Minibinder design review: RNA signal recognition particle protein

An exposed methionine on a target helix sits in the middle of this binding site, its flexible, nonpolar side chain surrounded by aromatic rings from the binder. Around it lie further methionines, phenylalanines on the target's strands, a polar helix edge and a proline-rich loop. The target is a protein annotated as RNA signal recognition particle, and the sequence here may represent just one domain.

Target sequence: MSYVDGFVLAVPTANRDAFKKHAEEAAVVFKECGALKVVECWGDDVPDGKITSFPMAVKLREDETVVFSWVLWPSREVRDAGMQKMMQDPRLQPDKNPMPFDGMRLIFGGFNILVDA

Starting minibinder, 73 residues: SLEEFRELLRRLQSIQGSVHFWSQAAINRFLYEGGDIRRPDDRKFAEDFVKFMHRMRRYAEEVLRQMREVLRQ

Here is the predicted structure of the unmutated complex.
């Protein structure tokens, strides 16, 4: 059964190009580790919200942009094995693929697909 | 220089983010999802996590060493 990892993060707006490079390098590794699709979305029309919102969820600063990302896996089992391989992949280590954003504000999780239309 | 110190802090920030992400995975697996190091798959994950954490420690030590060099200037 297909499985999804979702990510929301705050990226300094000035770091868009560095983030794109970071994300492209990570996507290669995701795909080699079994991911079917990797999508990284740069915030465009994201409401500020009053009770909650994407910006509130990541404590977005004035000079930052929300990024919404998702990764499609063929199964939970493939996803679990792939993530473990990624933990050890030298291309994703901070010395090779630094995070041009505050990783402490990254939120993420795994999801079963409830509706696929 | 100030620029050198700032770059070292960015490297530290990347280490911090990586540790945060993978520590959450290990914590969830063993504290909340019933992981058990007596099972071969769980033991392998735990061993890989320890190796990862040792690597992060070495990176942080190198950043600290370089910070001390910058501060001596």
């Amino acid at each position: 059964m297909s499985y999804v990892d979702g990510f929301v993060l705050a990226v300094p707006t000035a770091n868009r190009d560095a983030f794109k490079k970071h994300a492209e390098e990570a996507a290669v590794v995701f795909k080699e580790c079994g991911a079917l699709k990797v999508v990284e979305c740069w915030g465009d029309d994201v409401p500020d919200g009053k009770i909650t919102s994407f910006p509130m969820a990541v404590k977005l600063r004035e000079d930052e942009t929300v990024v919404f990302s998702w990764v499609l896996w063929p199964s939970r089992e493939v996803r679990d094995a792939g993530m473990q391989k990624m933990m050890q992949d030298p291309r994703l280590q901070p010395d090779k693929n630094p995070m041009p954003f505050d990783g402490m504000r990254l939120i993420f999780g795994g999801f079963n697909i409830l509706v696929d239309a | 220089s100030l620029e050198e110190f700032r770059e070292l802090l960015r490297r530290l920030q990347s280490i911090q983010g990586s540790v945060h992400f993978w520590s959450q995975a290990a914590i969830n697996r063993f504290l909340y999802e019933g992981g058990d190091i007596r099972r071969p798959d769980d033991r392998k994950f735990a061993e890989d996590f320890v190796k990862f954490m040792h690597r992060m420690r070495r990176y942080a030590e190198e950043v600290l060493r370089q910070m001390r060099e910058v501060l001596r200037q």

All structures and binding effects described here are predicted by computation, and none is measured in a laboratory.

The binder meets the target with two helices. From helix 1, Trp22 reaches the central methionine, target Met87, while Phe21 lies against target Phe7, Met83 and Phe108. Helix 2 brings Phe49 and Phe52 to the same methionine and runs past target Gln84 and Gln88 to the loop at Gln93, Pro94 and Asp95. Each variant is compared with the working design, meaning the best so far, which at first is the starting sequence. All edits are to the binder.

Design 1. Arg29→Met replaces a charged helix 1 residue that has no lasting contact with the target. Predicted binding is essentially unchanged, and the edit is not kept. Methionine finds no steady partner either, although binder Ser18 now rests against target Pro94. Position 29 probably lies too far outside the interface for this exchange to matter.

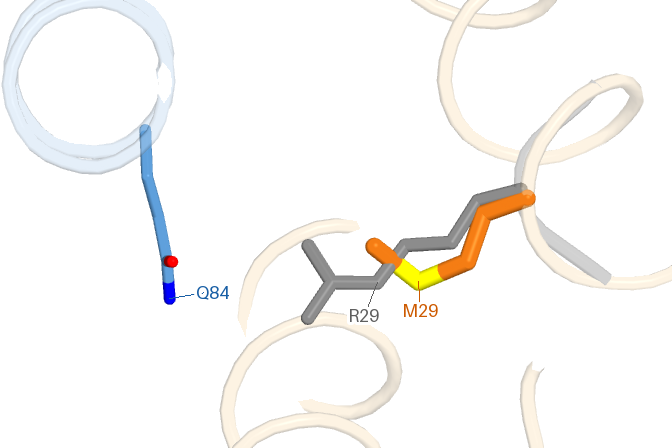
Arg29→Met is shown with target Gln84, with the old side chain in gray, the new one in orange and the target residue in blue. In every panel, a dashed line is a polar contact in that particular model; the text goes by what most predictions agree on, which may be fewer bonds.

Design 2. Phe21→Tyr adds a hydroxyl to the helix 1 ring that lies against target Phe7, Met83 and Phe108. The complex is predicted to be about as stable as before, so Phe21 stays. Tyrosine keeps the same partners, and binder His20 gains contact with target Phe108. The shared aromatic ring seems to do the work, with the hydroxyl merely tolerated.

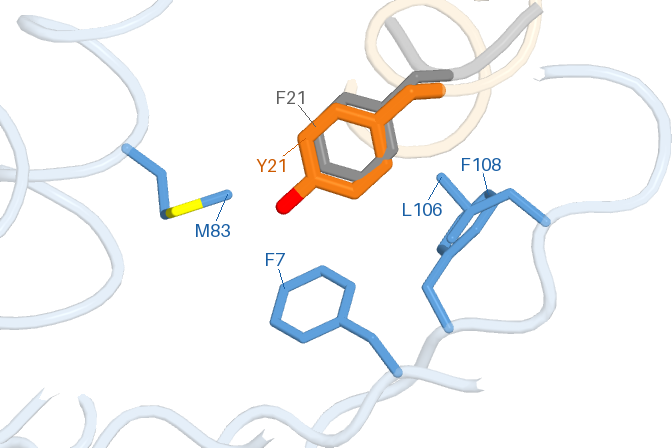
Phe21→Tyr is shown with target Phe7, Met83, Leu106 and Phe108.

Design 3. Ser14→Trp puts a bulky ring system on helix 1, where serine touches target Pro98 and hydrogen-bonds to the backbone of target Met99. The edit is predicted to impair binding and is dropped. This variant cannot be placed reliably on the target, so its contacts are unknown. Tryptophan lacks the serine hydroxyl and may be too large to sit so close to the loop.

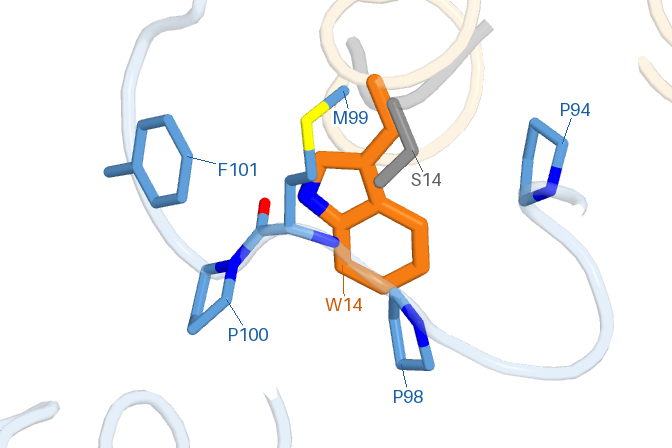
Ser14→Trp is shown with target Pro94, Pro98, Met99, Pro100 and Phe101.

Design 4. Gly17→Val and Arg55→Thr are made together. Gly17 on helix 1 only grazes target Met99 and Gly103, while Arg55 on helix 2 hydrogen-bonds to target Gln88, Gln93 and the backbone of Met87. Predicted binding is weaker, and neither edit is kept. No dependable bound structure emerges. Valine may crowd a spot where glycine lets the helix approach closely, and threonine is probably too short to reach arginine's partners, but the two effects cannot be separated.

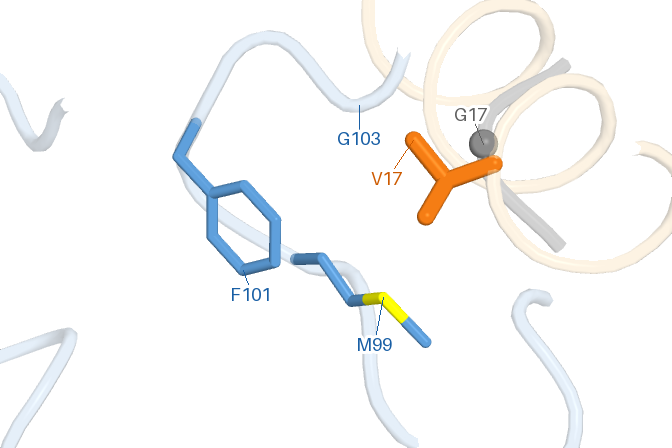
Gly17→Val is shown with target Met99, Phe101 and Gly103.

Design 5. Ile15→Tyr and Gly17→Phe add two aromatic rings to helix 1, where isoleucine rests on target Pro94 and glycine lies just within reach of target Met99 and Gly103. The pair is predicted to destabilize the complex and is set aside. The binder's placement is again uncertain. Both designs that enlarge Gly17 fare worse, which suggests limited room there, though each includes another edit that could be responsible.

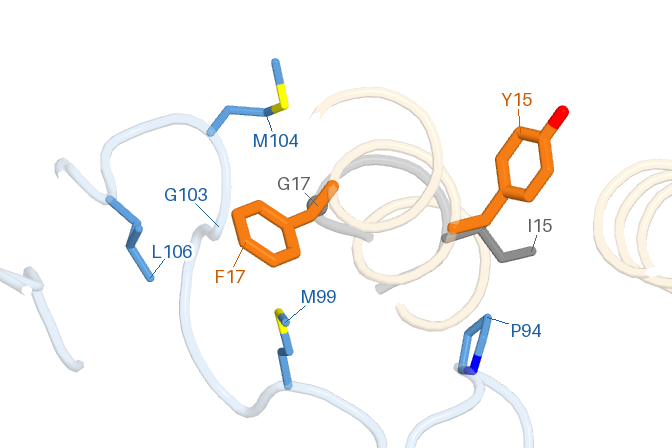
Ile15→Tyr and Gly17→Phe are shown with target Pro94, Met99, Gly103, Met104 and Leu106.

Design 6. Phe45→Arg exchanges a helix 2 ring lying against target Gln84 for a long, positively charged side chain. Predicted binding stays about level, and the working design keeps Phe45. Arginine only brushes Gln84, binder Phe49 loses contact with target Met87, and binder Ser18 gains contact with target Pro94. In this background the ring apparently contributes little, or the gains and losses offset one another.

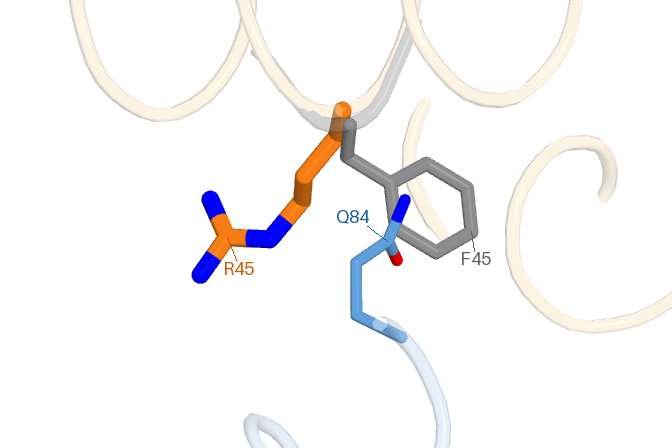
Phe45→Arg is shown with target Gln84.

Design 7. Gln24→Val places a short, branched, nonpolar residue on helix 1, where glutamine meets target Phe108. There is no appreciable change in predicted binding, and Gln24 remains. Valine touches the same ring, which suggests that either side chain offers enough surface for this contact and that the glutamine amide is dispensable.

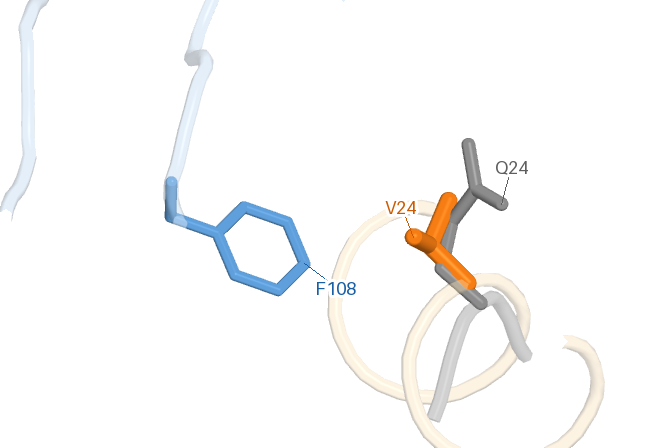
Gln24→Val is shown with target Phe108.

Design 8. Ala25→Tyr enlarges a helix 1 residue that makes no consistent contact with the target. Predicted binding is much stronger, and this becomes the working design. The tyrosine lies against target Arg79, Met83 and Phe108, and on helix 2, binder Phe45 now reaches target Met87. The ring likely fills space that alanine leaves empty, spanning the target's helix and strand. Sitting about one turn from binder Phe21 and Trp22, it also extends their aromatic cover over target Met83, whose polarizable sulfur suits such neighbors.

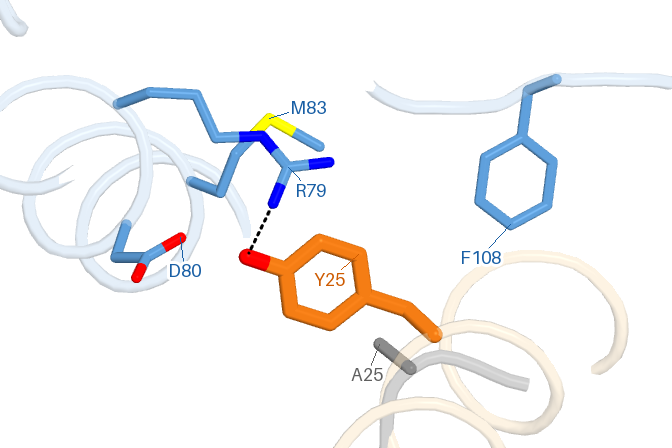
Ala25→Tyr is shown with target Arg79, Asp80, Met83 and Phe108.

Design 9. Phe45→Lys puts a flexible, charged chain in place of the helix 2 ring, which now touches both Gln84 and Met87 of the target. The edit is predicted to destabilize the complex greatly and is discarded. Lysine keeps only the Gln84 contact, while binder Tyr25 loses its packing against target Arg79 and binder Asp48 its packing against target Gln88. Positive charge alone is a poor explanation, because arginine is tolerated here in design 6. The ring may matter more once Tyr25 is present and Phe45 reaches Met87, or arginine's flat end may replace a ring better than lysine can.

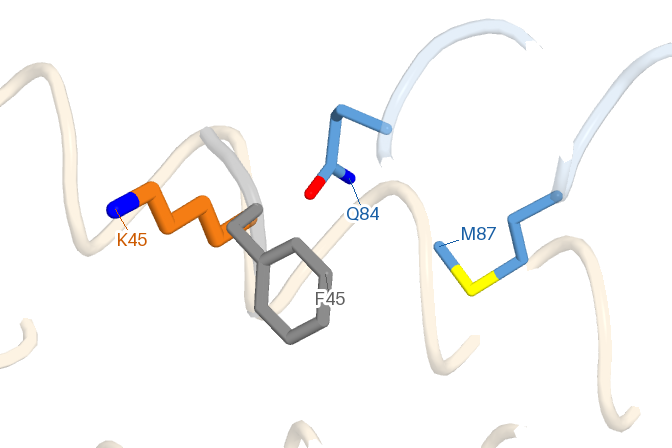
Phe45→Lys is shown with target Gln84 and Met87.

Design 10. Ile27→Thr and Tyr59→Gln change one residue on each helix. Ile27 on helix 1 has no steady target partner, whereas Tyr59 on helix 2 lies along target Gln93, Pro94 and Asp95. Together the edits are predicted to improve binding, and both are carried forward. Thr27 stays clear of the target, while Gln59 rests on Asp95 and hydrogen-bonds to its side chain and backbone. Binder Trp22 loses contact with target Met86, and binder Arg55 loses its hydrogen bond to target Gln93. An amide is a plausible match for this acidic loop position, but an indirect effect of Thr27 cannot be excluded, so the credit belongs to the pair.

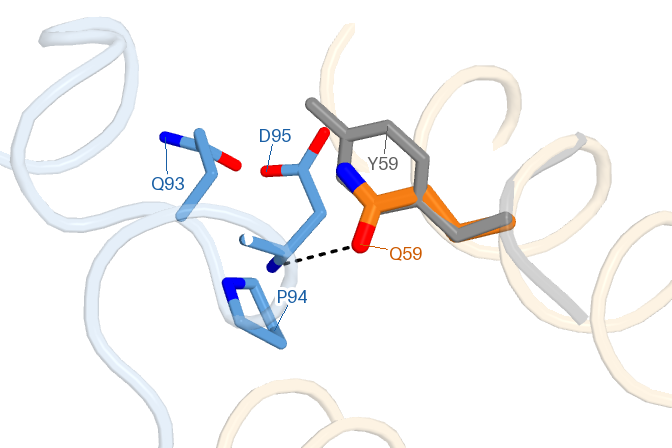
Tyr59→Gln is shown with target Gln93, Pro94 and Asp95.

Design 11. Ile15→His and Trp22→Val alter helix 1, where isoleucine touches target Pro94 and tryptophan spans target Met83 and Met87. Predicted binding is far weaker, and both edits are dropped. Histidine still meets Pro94, but valine reaches only Met87. Binder Gln16 loses contact with target Met104, while binder His20 gains a hydrogen bond to that residue's backbone. Binder Tyr25 trades the hydrogen bond it makes to target Arg79 in the working design for one to target Asp80, and binder Gln59 loses its bond to the backbone of target Asp95. Removing the broad indole from between the methionines is the likeliest cause, although His15 may contribute.

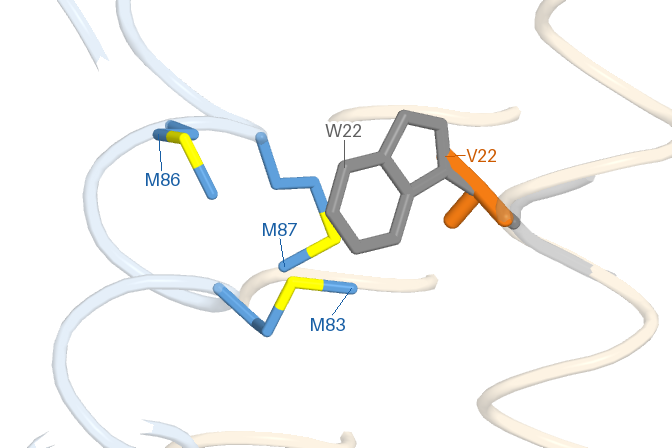
Trp22→Val is shown with target Met83, Met86 and Met87.

Design 12. Gln59→Met replaces the helix 2 amide that hydrogen-bonds to target Asp95 with a nonpolar chain of similar length. Predicted binding is much the same, and Gln59 stays. Methionine spreads across target Gln93, Pro94 and Asp95 without hydrogen bonding. Broader packing apparently makes up for the lost bonds, so this position does not seem to require a polar residue.

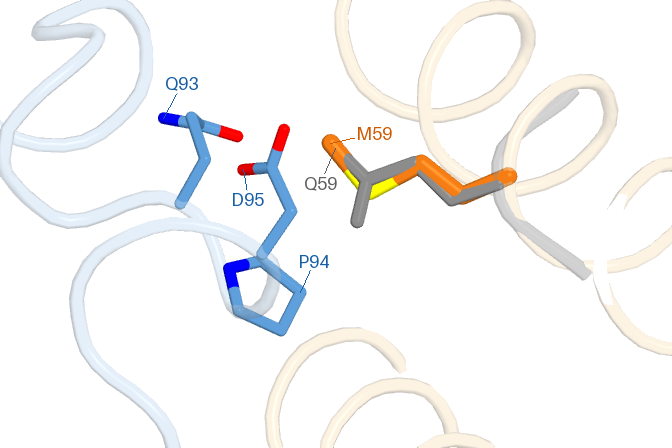
Gln59→Met is shown with target Gln93, Pro94 and Asp95.

Design 13. Gln59→Arg brings a positive charge to the same position, where glutamine engages the side chain and backbone of target Asp95. The edit is predicted to impair binding and is not adopted. Arginine forms a salt bridge with Asp95, hydrogen-bonds to target Gln93 and lies against both, so the contacts alone do not explain the result. The missing backbone bond is unlikely to be the whole cause, since methionine also lacks it. An exposed salt bridge may not repay the cost of restraining and partly dehydrating this longer side chain.

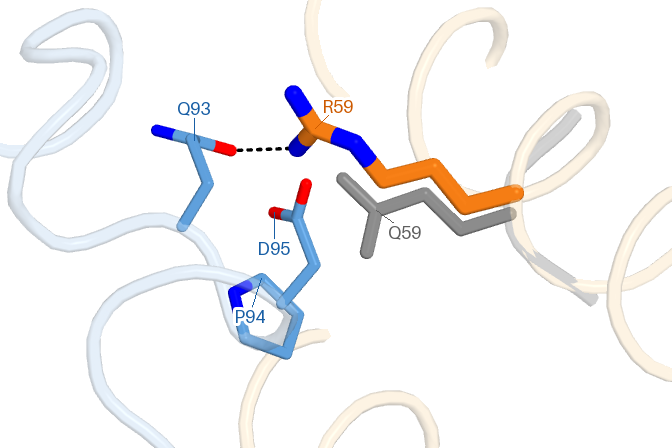
Gln59→Arg is shown with target Gln93, Pro94 and Asp95.

Design 14. Asp48→Arg reverses a charge on helix 2. The aspartate hydrogen-bonds to target Gln84 and rests against target Gln88, with which it also shares a backbone hydrogen bond. The complex is predicted to be less stable, so Asp48 is retained. Arginine preserves these contacts, but binder Tyr25 loses its hydrogen bond to target Arg79. The larger residue may shift the binder a little, or its charge may be unfavorable near target Lys85.

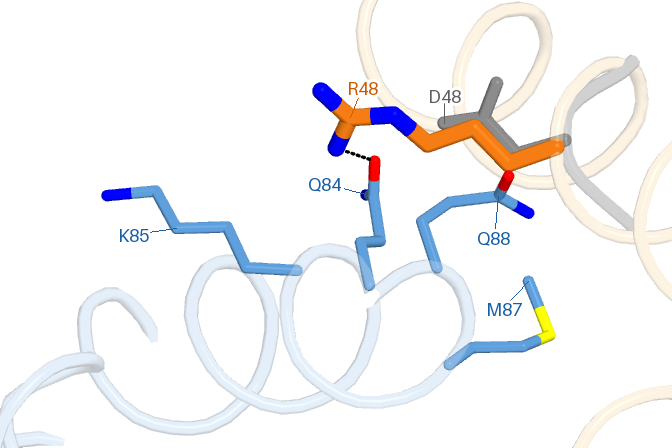
Asp48→Arg is shown with target Gln84, Lys85, Met87 and Gln88.

Design 15. Lys44→Ser shortens and neutralizes a helix 2 residue that has only glancing contact with target Gln84. The edit is predicted to stabilize the complex and joins the working design. Serine engages Gln84 through both side-chain and backbone hydrogen bonding. A hydroxyl held close to the helix probably meets the glutamine amide more readily than the mobile tip of a lysine does. Removing a positive charge one turn from binder Asp48 may also help.

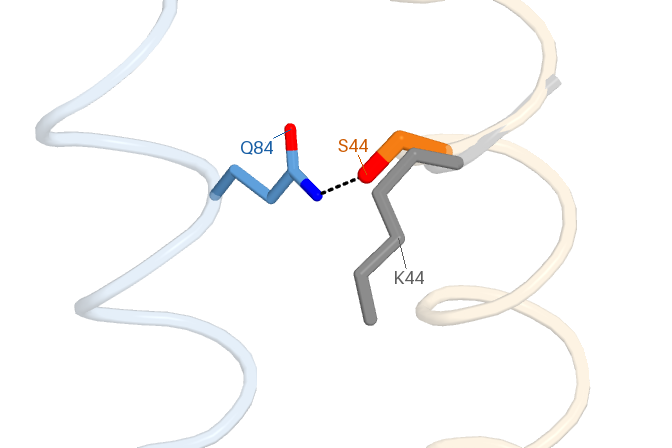
Lys44→Ser is shown with target Gln84.

Design 16. Phe21→Met substitutes a flexible nonpolar chain for the helix 1 ring, which in the working design touches target Phe7, Met83, Leu106 and Phe108. Predicted binding is weaker, and Phe21 is kept. Methionine holds on to Leu106 and Phe108 but misses Phe7 and Met83, and the hydrogen bond between binder Tyr25 and target Arg79 disappears. Given that tyrosine is tolerated in design 2, this patch seems to favor the breadth of an aromatic ring over nonpolar character alone.

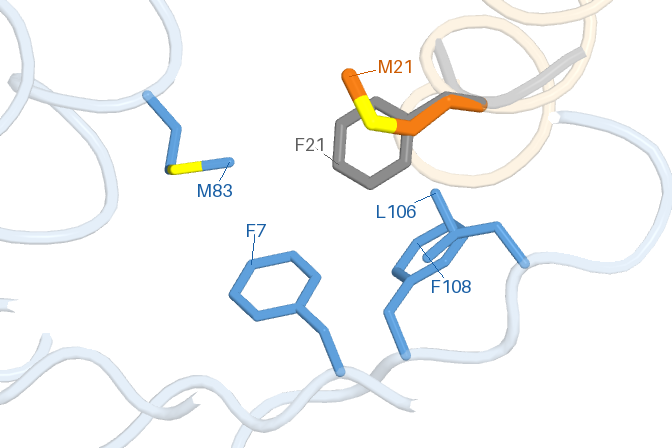
Phe21→Met is shown with target Phe7, Met83, Leu106 and Phe108.

Design 17. Phe49→Tyr adds a hydroxyl to a helix 2 ring that sits against target Met87. The edit is predicted to leave binding about where it is and is not carried forward. Tyrosine maintains the methionine contact and gains no hydrogen bond to the target, so the two rings appear interchangeable here.

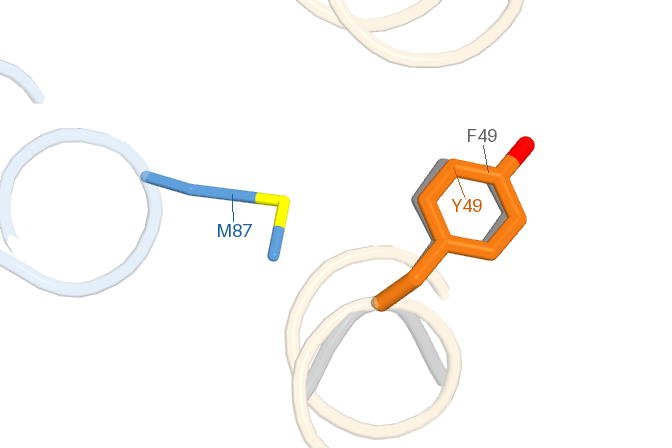
Phe49→Tyr is shown with target Met87.

Design 18. Asp41→Glu lengthens an acidic helix 2 residue that scarcely reaches target Gln84. Predicted binding is effectively the same, and Asp41 remains. Glutamate makes equally marginal contact. With the charge preserved and no new partner, the extra length probably changes little at this edge of the interface.

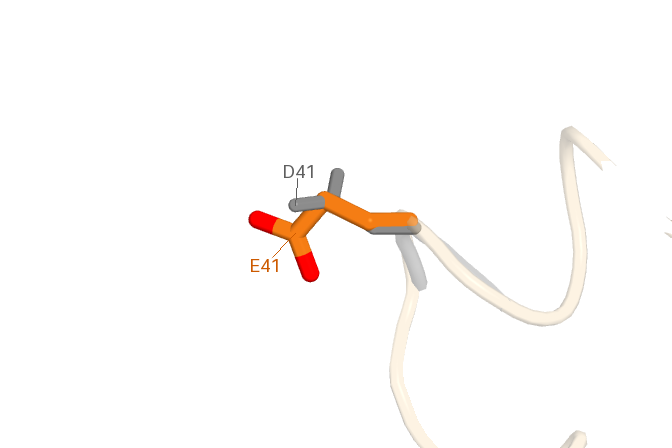
Asp41→Glu is shown with no target residue close enough to be drawn.

Design 19. Gln59→Met is made again, now with Ser44 in place, removing the helix 2 amide that bonds to target Asp95. Predicted binding holds roughly steady, and the working design keeps glutamine. Methionine once more lies along target Gln93, Pro94 and Asp95. The agreement with design 12 supports the view that packing and hydrogen bonding are comparable ways to engage this loop.

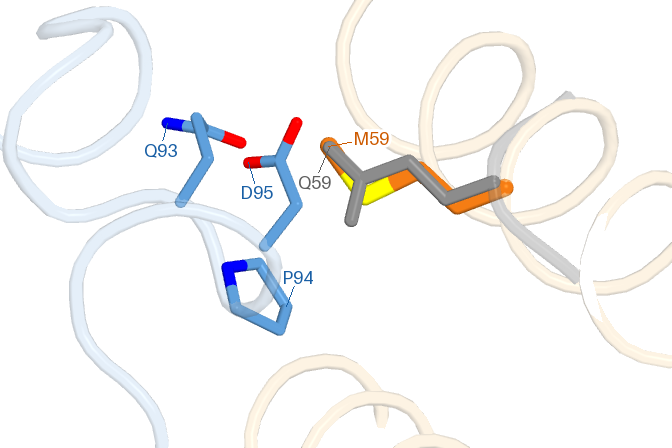
Gln59→Met is shown with target Gln93, Pro94 and Asp95.

The best design overall is design 15, which carries Ala25→Tyr, Ile27→Thr, Lys44→Ser and Tyr59→Gln. Its predicted binding is much stronger than that of the starting sequence, and its interface is modelled with confidence.

Final sequence: SLEEFRELLRRLQSIQGSVHFWSQYATNRFLYEGGDIRRPDDRSFAEDFVKFMHRMRRQAEEVLRQMREVLRQ

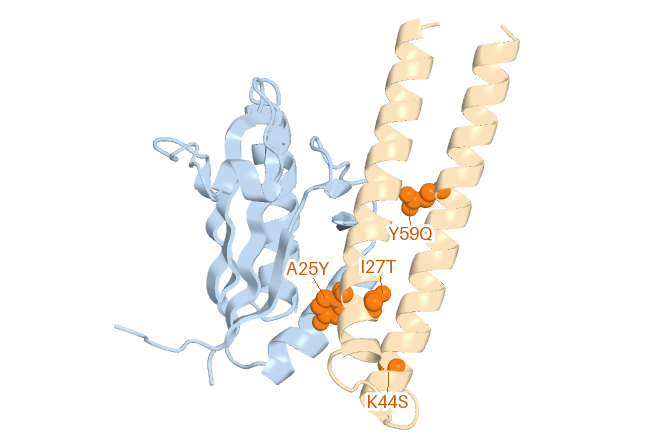
The whole final complex is shown with the target in pale blue, the binder in pale orange and the side chains that differ from the start as orange spheres.

The predictions favor, above all, aromatic cover for the target's methionines and strand phenylalanines. On binder helix 1, that means phenylalanine or tyrosine at position 21, tryptophan at 22 across target Met83 and Met87, and tyrosine at 25 against target Arg79, Met83 and Phe108. Tyr25 gives the largest predicted gain from a single edit, while the evidence for Trp22 comes from a paired one. On helix 2, Phe45, Phe49 and Phe52 gather around target Met87. Tyrosine serves equally well at 49, and position 52 is not varied.

Around this core, the predictions favor short polar side chains facing target Gln84, namely binder Ser44 and Asp48, and an uncharged residue of medium length at 59, either glutamine or methionine, beside target Asp95. Small residues appear safest at binder positions 14 and 17, near the target's Met99 loop, although position 17 is never edited alone. Binder positions 24, 29 and 41 are indifferent to the replacements tried. The predictions argue against adding bulk beside that loop, giving up the rings at 21 and 22, placing lysine at 45, or placing arginine at 48 or 59, even where it can form a salt bridge.